# Refining a minibinder against an Actinomyces glycosyltransferase-like protein

The target is a glycosyltransferase subfamily 4-like N-terminal domain-containing protein from Actinomyces.

Target sequence: MRVTIVTTWFPTHRSPGLGVFVARHAASMAAAGHDIRVVHLASASVDDGVRRDRVMGLPVVRLPMSLSRPHEVLAARRELMALTHGSDVVHTHAVSTLLPYALGRPRQPWLHTEHWSGIAQRGAELGSLARAGAQVVLRLERRPDVVTTVSDQLAADLRAYRPEGEILTVPNEVTMPEEPAPRRSVELGRDTLRIVGIGGLIERKRPDLAVEAVAALAQQGVPARLTWVGGGPLADRCTDLATDLGVDLELTGQLPGDQVQQVLADSDLFLVPTLAETFFLGAAEAVAAGRPVVTSDRGAHTSFLDPSVSEIVSQDNPAAWARAVVDVMGRCTDLTARDIQNTLPRAFSPSQVARSYGRAYEAAIAQYSRSY

Starting minibinder: MNAFDRIVQRLNEEFGEVPLPPWTVIILVTKMFFYGALNPDITDDQMVEAMVNDEDVREHARYEVRKAQ

Backbone model:
Amino acid sequence: MRVTIVTTWFPTHRSPGLGVFVARHAASMAAAGHDIRVVHLASASVDDGVRRDRVMGLPVVRLPMSLSRPHEVLAARRELMALTHGSDVVHTHAVSTLLPYALGRPRQPWLHTEHWSGIAQRGAELGSLARAGAQVVLRLERRPDVVTTVSDQLAADLRAYRPEGEILTVPNEVTMPEEPAPRRSVELGRDTLRIVGIGGLIERKRPDLAVEAVAALAQQGVPARLTWVGGGPLADRCTDLATDLGVDLELTGQLPGDQVQQVLADSDLFLVPTLAETFFLGAAEAVAAGRPVVTSDRGAHTSFLDPSVSEIVSQDNPAAWARAVVDVMGRCTDLTARDIQNTLPRAFSPSQVARSYGRAYEAAIAQYSRSY
Amino acid sequence: MNAFDRIVQRLNEEFGEVPLPPWTVIILVTKMFFYGALNPDITDDQMVEAMVNDEDVREHARYEVRKAQ
């Protein structure tokens, strides 16, 4: 199909990491045989002035659209109507892309993908004024022919704002190496175990507990090192704690997806003692890379993590986390990277996600034909 | 104190009393959605800092204060 993707998240020269997940998704749809064009609605906070570009081989048109400048919203609407001409489907990402269409929908079948509605999930805590504003904005979710969300939970939350009309769940795609790197043969207690964590260096991810778990492993005679991919306010705290406990810690900062895949390939085990997750892409990526997982029971990931390749820890003490590491490594001794990867739902693969969006496009076309 | 009220408090401290007509509330909420979707792991503290340093939010806050004077 000819699809114009409209998004406020997309890589720029100023912010090359911005919305890489939309760019990867667009590339996956193009690899599936769709003719993909991207229109990036760039606010002043992200705009680099480049109006025509290519990202991952895809043609991109960038339009300035700062909400503080209402004339840009109106101009973006006019340009969008022209740029989407001849498309079979218009596919919008993020609620902010609904604003140019507030006074009139696209002339094509319209799919909208919502990635996060934290205000909807936190709405009771926002106070009456913010909730009123969120009600106005989220009622725009009624306008697309079909809405997709990344989880059943988000779909259920969004139903309050879209009481009628189709909402489909299409999960995040997970990179699944065709040939996952072979697992190292690690003898616990002799070889240094290479542990990786991925995510923000924030209280919710508890990277400090991960450092303490590595220290607890060392106290049990199991040498290990920790590599943490991501940045955040706890960086100095984790570094100081690692020094105090004698833990070999490497903080990489934020990495591009191919470098994250390389860090996973070089690791023996993924460990993130998270306090809460909606999907937990990092855990899914670890399994897809053929690495066992140790994590908490606090999120939707408990539904996709197979007990044969994962250990779920409910305790907060570092010794419990160290025991879980030893237990999962022992359980996975004879498993190949492929065996571990095969426990992940196939529905998360880029090709299966692309097929699910193809079905969502067909649903949007059918709904459009019924209404117009 | 919720993140939205903290954002408003921080903007008031920097720019003076920022009026909150409906469009201003829509801008703030929509930008909170933008940052939350960009970083699903975002904390309230990180949200407040991202919002008060956002060029569009700052430009709009200055505009509303100037318009009110």
């Amino acid at each position: 199909m000819r699809v114009t993707i409209v998004t406020t998240w997309f890589p720029t020269h100023r912010s090359p990491g911005l919305g890489v997940f939309v760019a990867r998704h667009a590339a996956s749809m193009a690899a599936a045989g769709h003719d993909i064009r991207v229109v990036h609605l760039a606010s002043a906070s992200v705009d680099d002035g480049v109006r025509r570009d290519r990202v991952m081989g895809l043609p991109v048109v960038r339009l300035p659209m700062s909400l503080s400048r209402p004339h840009e919203v109106l101009a973006a609407r006019r340009e969008l109507m022209a740029l989407t001409h001849g498309s079979d489907v218009v596919h919008t990402h993020a609620v902010s892309t609904l604003l140019p269409y507030a006074l009139g929908r696209p002339r094509q079948p319209w799919l909208h993908t919502e990635h996060w509605s934290g205000i909807a999930q936190r709405g009771a805590e926002l106070g009456s004024l913010a909730r009123a504003g969120a009600q106005v904005v989220l009622r725009l979710e009624r306008r697309p022919d079909v809405v997709t969300t990344v989880s059943d939970q988000l779909a259920a939350d969004l139903r309050a704002y879209r009481p009628e009309g189709e909402i489909l769940t299409v999960p995040n795609e997970v990179t699944m190496p065709e040939e996952p790197a072979p697992r190292r043969s690690v003898e616990l207690g002799r070889d240094t175990l290479r542990i990786v964590g991925i995510g923000g260096l924030i209280e919710r991810k508890r990277p400090d507990l991960a450092v303490e778990a590595v220290a607890a492993l060392a106290q049990q005679g199991v040498p290990a090192r920790l590599t943490w991919v991501g940045g955040g306010p706890l960086a100095d705290r984790c570094t100081d704690l690692a020094t105090d406990l004698g833990v070999d810690l490497e903080l990489t900062g934020q990495l591009p997806g191919d470098q994250v895949q390389q860090v996973l390939a070089d690791s023996d085990l993924f460990l993130v003692p998270t306090l809460a997750e909606t999907f937990f892409l990092g855990a899914a990526e670890a399994v897809a890379a053929g690495r066992p997982v140790v994590t908490s029971d606090r999120g939707a990931h408990t539904s996709f993590l197979d007990p044969s390749v994962s250990e779920i820890v409910s305790q907060d003490n570092p010794a419990a986390w160290a025991r879980a590491v030893v237990d999962v490594m022992g359980r996975c001794t004879d498993l190949t990277a492929r065996d571990i990867q095969n426990t992940l739902p196939r529905a998360f693969s880029p090709s299966q996600v692309a097929r699910s969006y193809g079905r969502a496009y067909e649903a949007a076309i059918a709904q459009y034909s019924r209404s117009y | 104190m919720n993140a939205f009220d903290r954002i408003v408090q921080r903007l008031n401290e920097e720019f003076g009393e920022v009026p909150l007509p409906p469009w201003t509330v829509i801008i703030l909420v929509t930008k909170m959605f933008f940052y939350g979707a960009l970083n699903p792991d975002i904390t309230d503290d990180q949200m407040v800092e991202a919002m008060v340093n956002d060029e569009d939010v700052r430009e709009h806050a200055r505009y509303e204060v100037r318009k009110a004077q």

Nothing here is measured in a laboratory: all structures and effects on binding are model predictions.

## Binder helices 3 and 2

Q: The starting binder is the first template, meaning the best design so far. Is proline in place of its Asp44 expected to increase affinity for the target?

A: No; little change is expected. Asp44, in helix 3, forms a salt bridge with the target's Arg122. Uncharged proline gives this up and rests against the target's Glu125, which also gains backbone hydrogen bonds with the binder's Ala3 and Phe4. These gains may offset the lost charge pair and some lost packing along helix 2. The template keeps Asp44.

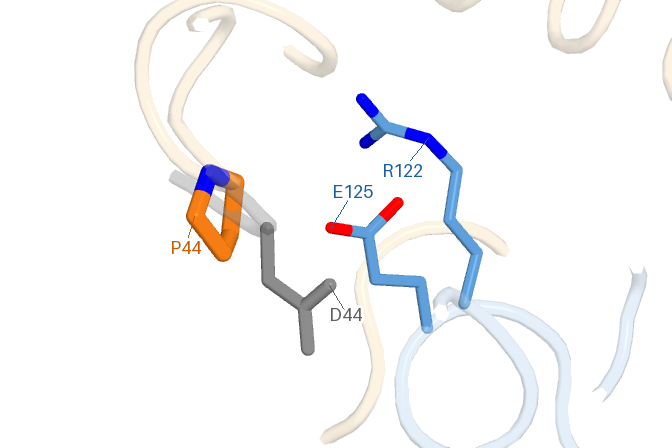
Proline in place of Asp44 near the target's Arg122 and Glu125, with the old side chain gray, the new one orange and target residues blue. Here and below, any dashes link polar atoms that lie close in one sampled model; some don't hold up in repeat predictions, and the text doesn't count them.

Q: Does leucine in place of the binder's Ile26 damage the interface?

A: Yes, binding likely suffers badly. Ile26, in helix 2, sits against the target's Val137. Leucine is just as large and similarly hydrophobic, but branches one carbon farther from the backbone. Shape may therefore matter here, although the variant cannot be placed reliably on the target, so no new contacts are available to check that idea. Ile26 stays.

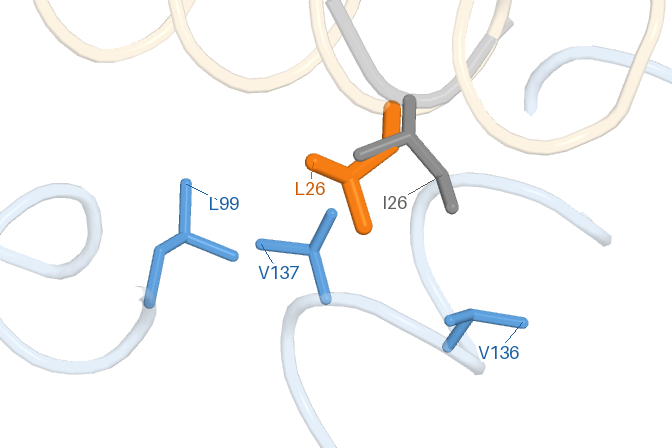
Leucine in place of Ile26, with the target's Leu99, Val136 and Val137.

Q: What happens to binding with methionine in place of Ile26?

A: It likely goes down. Methionine still reaches the target's Val137, and the binder even gains contacts with the target's Trp116 and Arg204, while its Glu55 slips off the target's Ser45. These changes do not clearly explain the decline. Since leucine also fares poorly, a reasonable inference is that this spot prefers isoleucine's compact, early-branching shape. The template is unchanged.

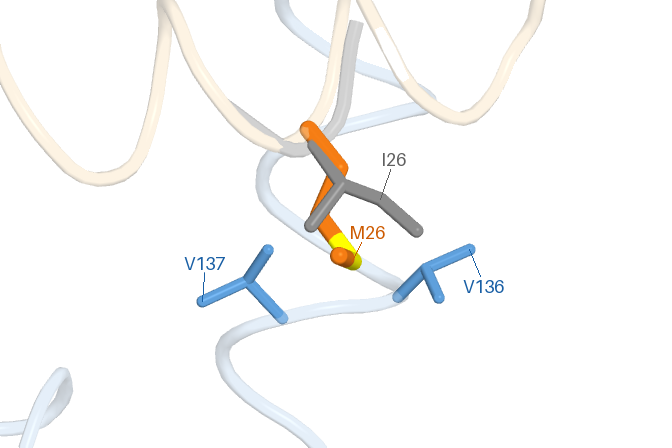
Methionine in place of Ile26, beside the target's Val136 and Val137.

## Helix 4 and the middle of helix 2

Q: Would a variant with phenylalanine in place of the binder's His60 bind less well than the template?

A: Yes, less well, according to the prediction. His60, in helix 4, touches the target's Ser68. Phenylalanine keeps that contact and adds the target's Leu67. However, the binder's Trp23 loses its hydrogen bond to the Leu67 backbone, and the binder's Glu55 loses its salt bridge with the target's Arg14 and its contact with Ser45. The nonpolar ring seems to gain packing at the expense of polar interactions elsewhere, and the swap is dropped.

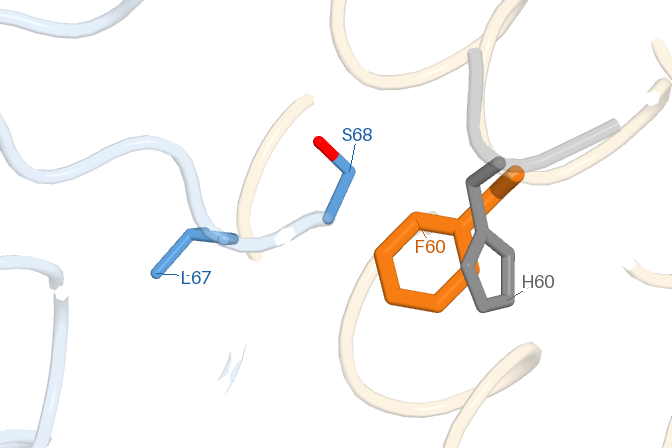
Phenylalanine in place of His60, next to the target's Leu67 and Ser68.

Q: Is tyrosine in place of the binder's Val29 predicted to strengthen or weaken binding?

A: It is predicted to weaken it greatly. Val29, in helix 2, nestles against the target's Ala130, Gly133 and Ala134. Such small residues let a neighboring helix come very close, which probably leaves little room for an aromatic ring. Crowding remains an inference, because the model finds no trustworthy arrangement for this complex. Val29 stays.

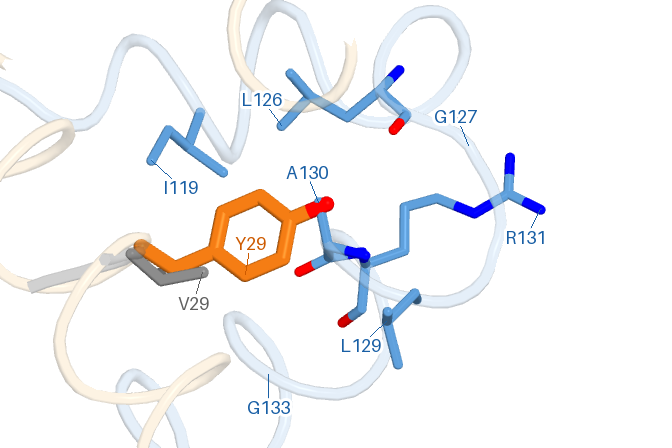
Tyrosine in place of Val29, overlaid on the earlier design's pose, with target residues including Leu129, Ala130 and Gly133.

Q: Does tryptophan in place of Asp56 make this a better or a worse binder?

A: A much worse binder, by prediction. The binder's Asp56, in helix 4, hydrogen-bonds to the target's Ser43 and Ser66 and to the backbone of Ala44. A small carboxylate suits this cluster of hydrogen-bond donors. Tryptophan is far bulkier and cannot accept those bonds in the same way, which plausibly explains the result, though the variant's position on the target is too uncertain to tell. The template retains Asp56.

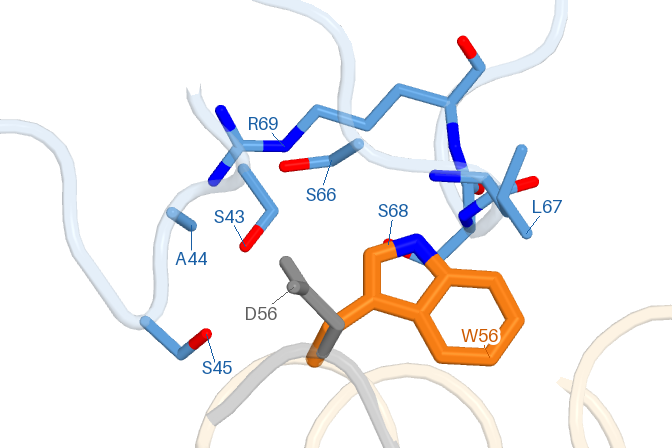
Tryptophan in place of Asp56, superimposed on the earlier design's pose, with target residues including Ser43, Ala44, Ser45 and Ser66.

Q: Is arginine in place of the binder's His60 expected to increase affinity?

A: Yes, an increase is expected. Arginine lies against the target's Ser68, as histidine does, and the gains appear elsewhere. The binder's Asp56 adds a hydrogen bond to the backbone of the target's Ser45, and the backbone of the binder's Pro40 bonds to the target's Arg204. A flexible, polar chain may fit beside this target loop more comfortably than a ring, letting the rest of the binder settle. The Arg60 variant becomes the template.

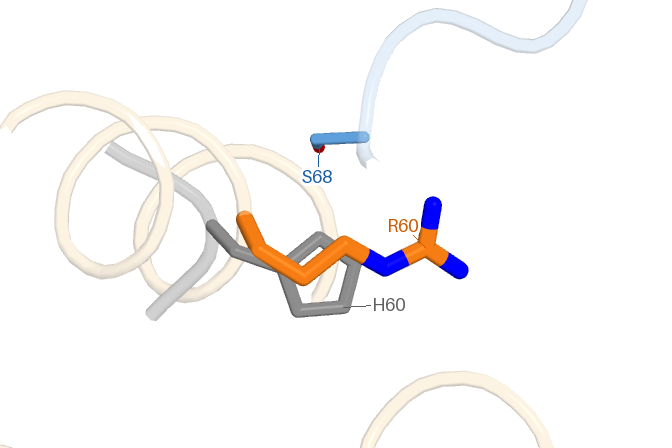
Arginine in place of His60, beside the target's Ser68.

## The edges of the interface

Q: Does tyrosine in place of the binder's Phe4 harm the interface?

A: Yes, binding likely suffers. Phe4, in helix 1, leans on the target's Ala130. Tyrosine keeps that contact, reaches the target's Leu126 and makes a backbone hydrogen bond with its Glu125. But the binder's Leu20 and Val25 both leave the target's Leu129, and the binder's Asp44 ends up near the similarly charged Glu125. The added hydroxyl may shift the fit around this hydrophobic patch. Phe4 stays.

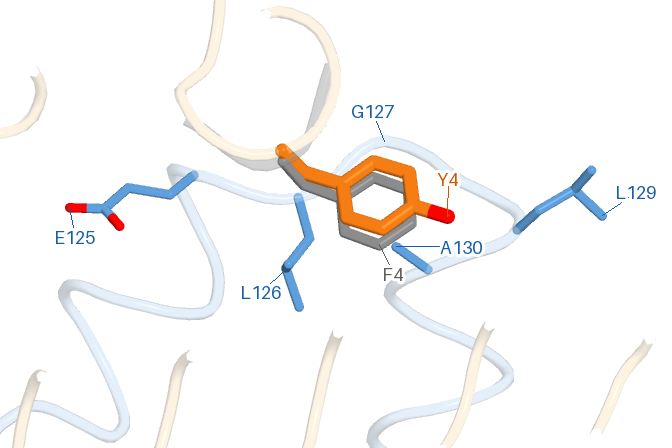
Tyrosine in place of Phe4, with the target's Glu125, Leu126, Gly127, Leu129 and Ala130.

Q: What happens to binding with glutamine in place of the binder's Asp41?

A: It likely goes down. In the current template, Asp41 sits in the loop after helix 2, forming salt bridges with the target's Arg204 and Lys205, hydrogen-bonding to the Gly200 backbone and touching Ile202. Neutral glutamine merely rests against Arg204, and the neighboring binder residues Pro40 and Thr43 lose their hold on Arg204 and Ile202, respectively. This basic patch appears to favor a short, negatively charged partner, and the template keeps Asp41.

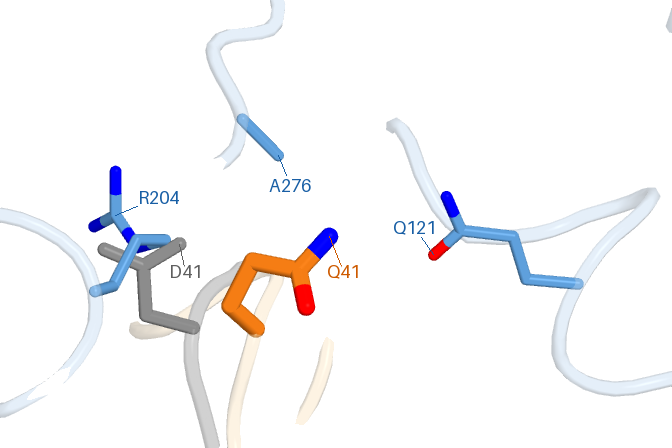
Glutamine in place of Asp41, with the old binder overlaid on the new pose and the target's Gln121, Arg204 and Ala276 drawn.

Q: Would a variant with tyrosine in place of the binder's Arg60 bind less well than the template?

A: Yes, the model has it binding far less well. Tyrosine still touches the target's Ser68, but the hydrogen bonds that the binder's Pro40 and Asp56 gain in the arginine step disappear. The binder's Glu59 also stops packing against the target's Arg69. Every residue tried at position 60 touches Ser68, so that contact alone cannot separate them; arginine's flexibility or charge may be what the rings lack. Arg60 stays.

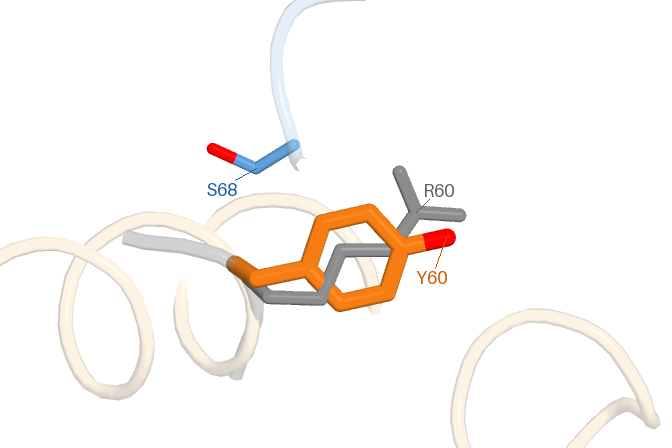
Tyrosine in place of Arg60, beside the target's Ser68.

## Along helix 2

Q: Is tryptophan in place of the binder's Val29 predicted to strengthen or weaken binding?

A: It is predicted to weaken it sharply. As with tyrosine here, no dependable binding arrangement emerges, so the cause can only be inferred. Valine fits closely against the target's Ala130, Gly133 and Ala134, and a large ring would probably push the helices apart. The template is unchanged.

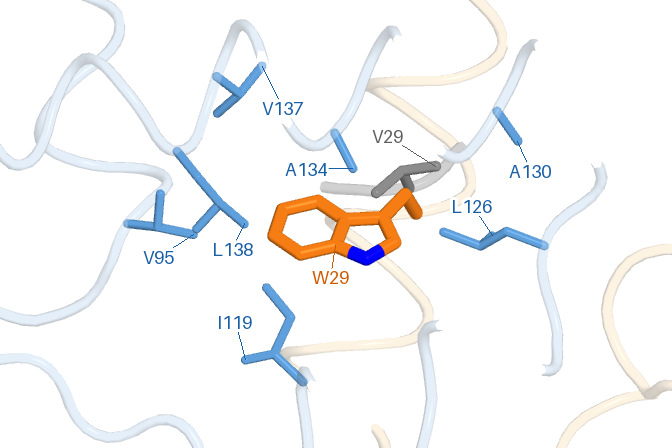
Tryptophan in place of Val29, among target residues including Ile119, Leu126, Ala130, Ala134 and Val137.

Q: Does aspartate in place of Phe34 make this a better or a worse binder?

A: A far better binder, in the model. The binder's Phe34 lies against the target's Thr8 and Trp9, with a backbone hydrogen bond to Trp9. Aspartate gives up that bond and the Thr8 contact, but still touches Trp9 and gains a hydrogen bond to the target's Ser96. In helix 4, the binder's Glu55 and Glu59 add hydrogen bonds to the target's Ser45 and Ser68, respectively, although the binder's Lys31 loses its bonds to Ser43 and Ser45.

Trading an aromatic ring for a charge often costs affinity, but here a polar partner is within reach, and the smaller side chain may allow a better overall fit. This variant becomes the template.

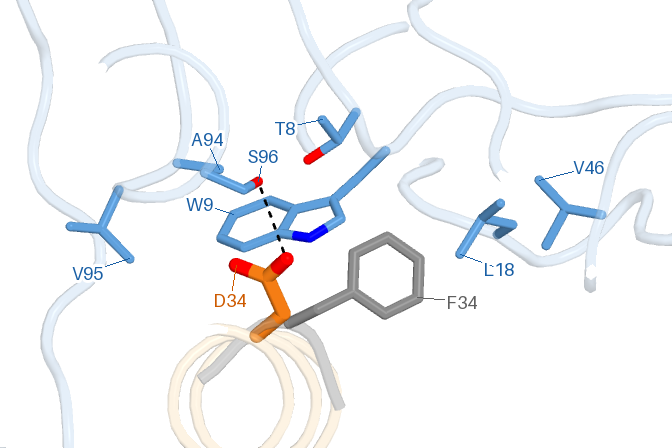
Aspartate in place of Phe34, with target residues including Thr8, Trp9 and Ser96.

Q: Is leucine in place of the binder's Phe33 expected to increase affinity?

A: No; it is expected to stay about the same. Phe33 occupies a hydrophobic pocket formed by the target's Val95, Ile119, Ala134 and Leu138. Leucine keeps Val95 and Leu138 and trades the others for Trp116, while the binder's Asp41 regains a salt bridge with the target's Lys205. The pocket seems to accept either hydrophobic shape. With no clear gain, the template keeps Phe33.

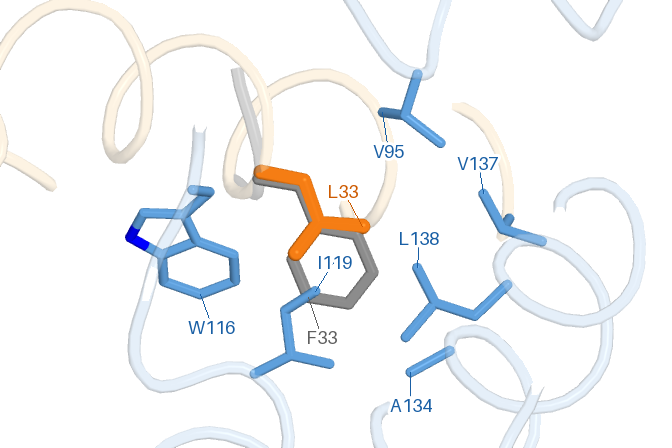
Leucine in place of Phe33, with the target's Val95, Trp116, Ile119, Ala134, Val137 and Leu138.

## What the target wants

The best design carries arginine in place of His60 and aspartate in place of Phe34. Its modelled interface is confident, and it is predicted to bind far better than the starting binder.

Final sequence: MNAFDRIVQRLNEEFGEVPLPPWTVIILVTKMFDYGALNPDITDDQMVEAMVNDEDVRERARYEVRKAQ

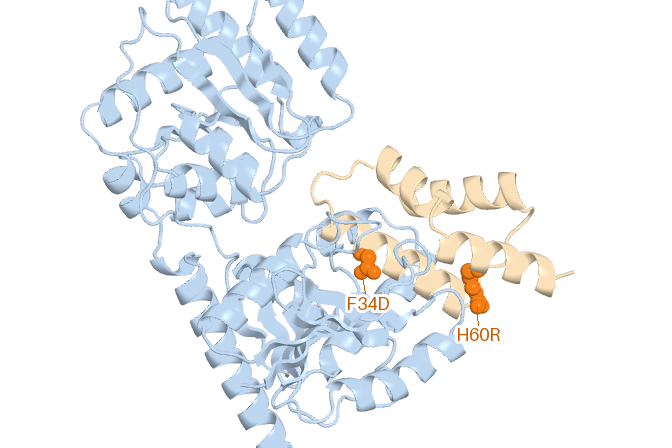
The final complex, with the target pale blue, the binder pale orange and side chains that differ from the start as orange spheres.

The predictions favor a closely fitted helix 2 at the center of the interface. On the binder, that means isoleucine at 26 against the target's Val136 and Val137, a small valine at 29 against its Ala130, Gly133 and Ala134, and phenylalanine or leucine at 33 in the hydrophobic pocket. At 34 they favor aspartate, which can reach the target's Ser96.

Around this core, they favor the binder's Phe4 by the target's Ala130, Asp41 at the basic patch around the target's Arg204, Asp56 by the target's Ser66, and Arg60 along the target's Ser68. The salt bridge from binder position 44 appears dispensable. The swaps they disfavor are aromatic rings at binder positions 29, 56 and 60, leucine or methionine at 26, tyrosine at 4, and neutral glutamine at 41.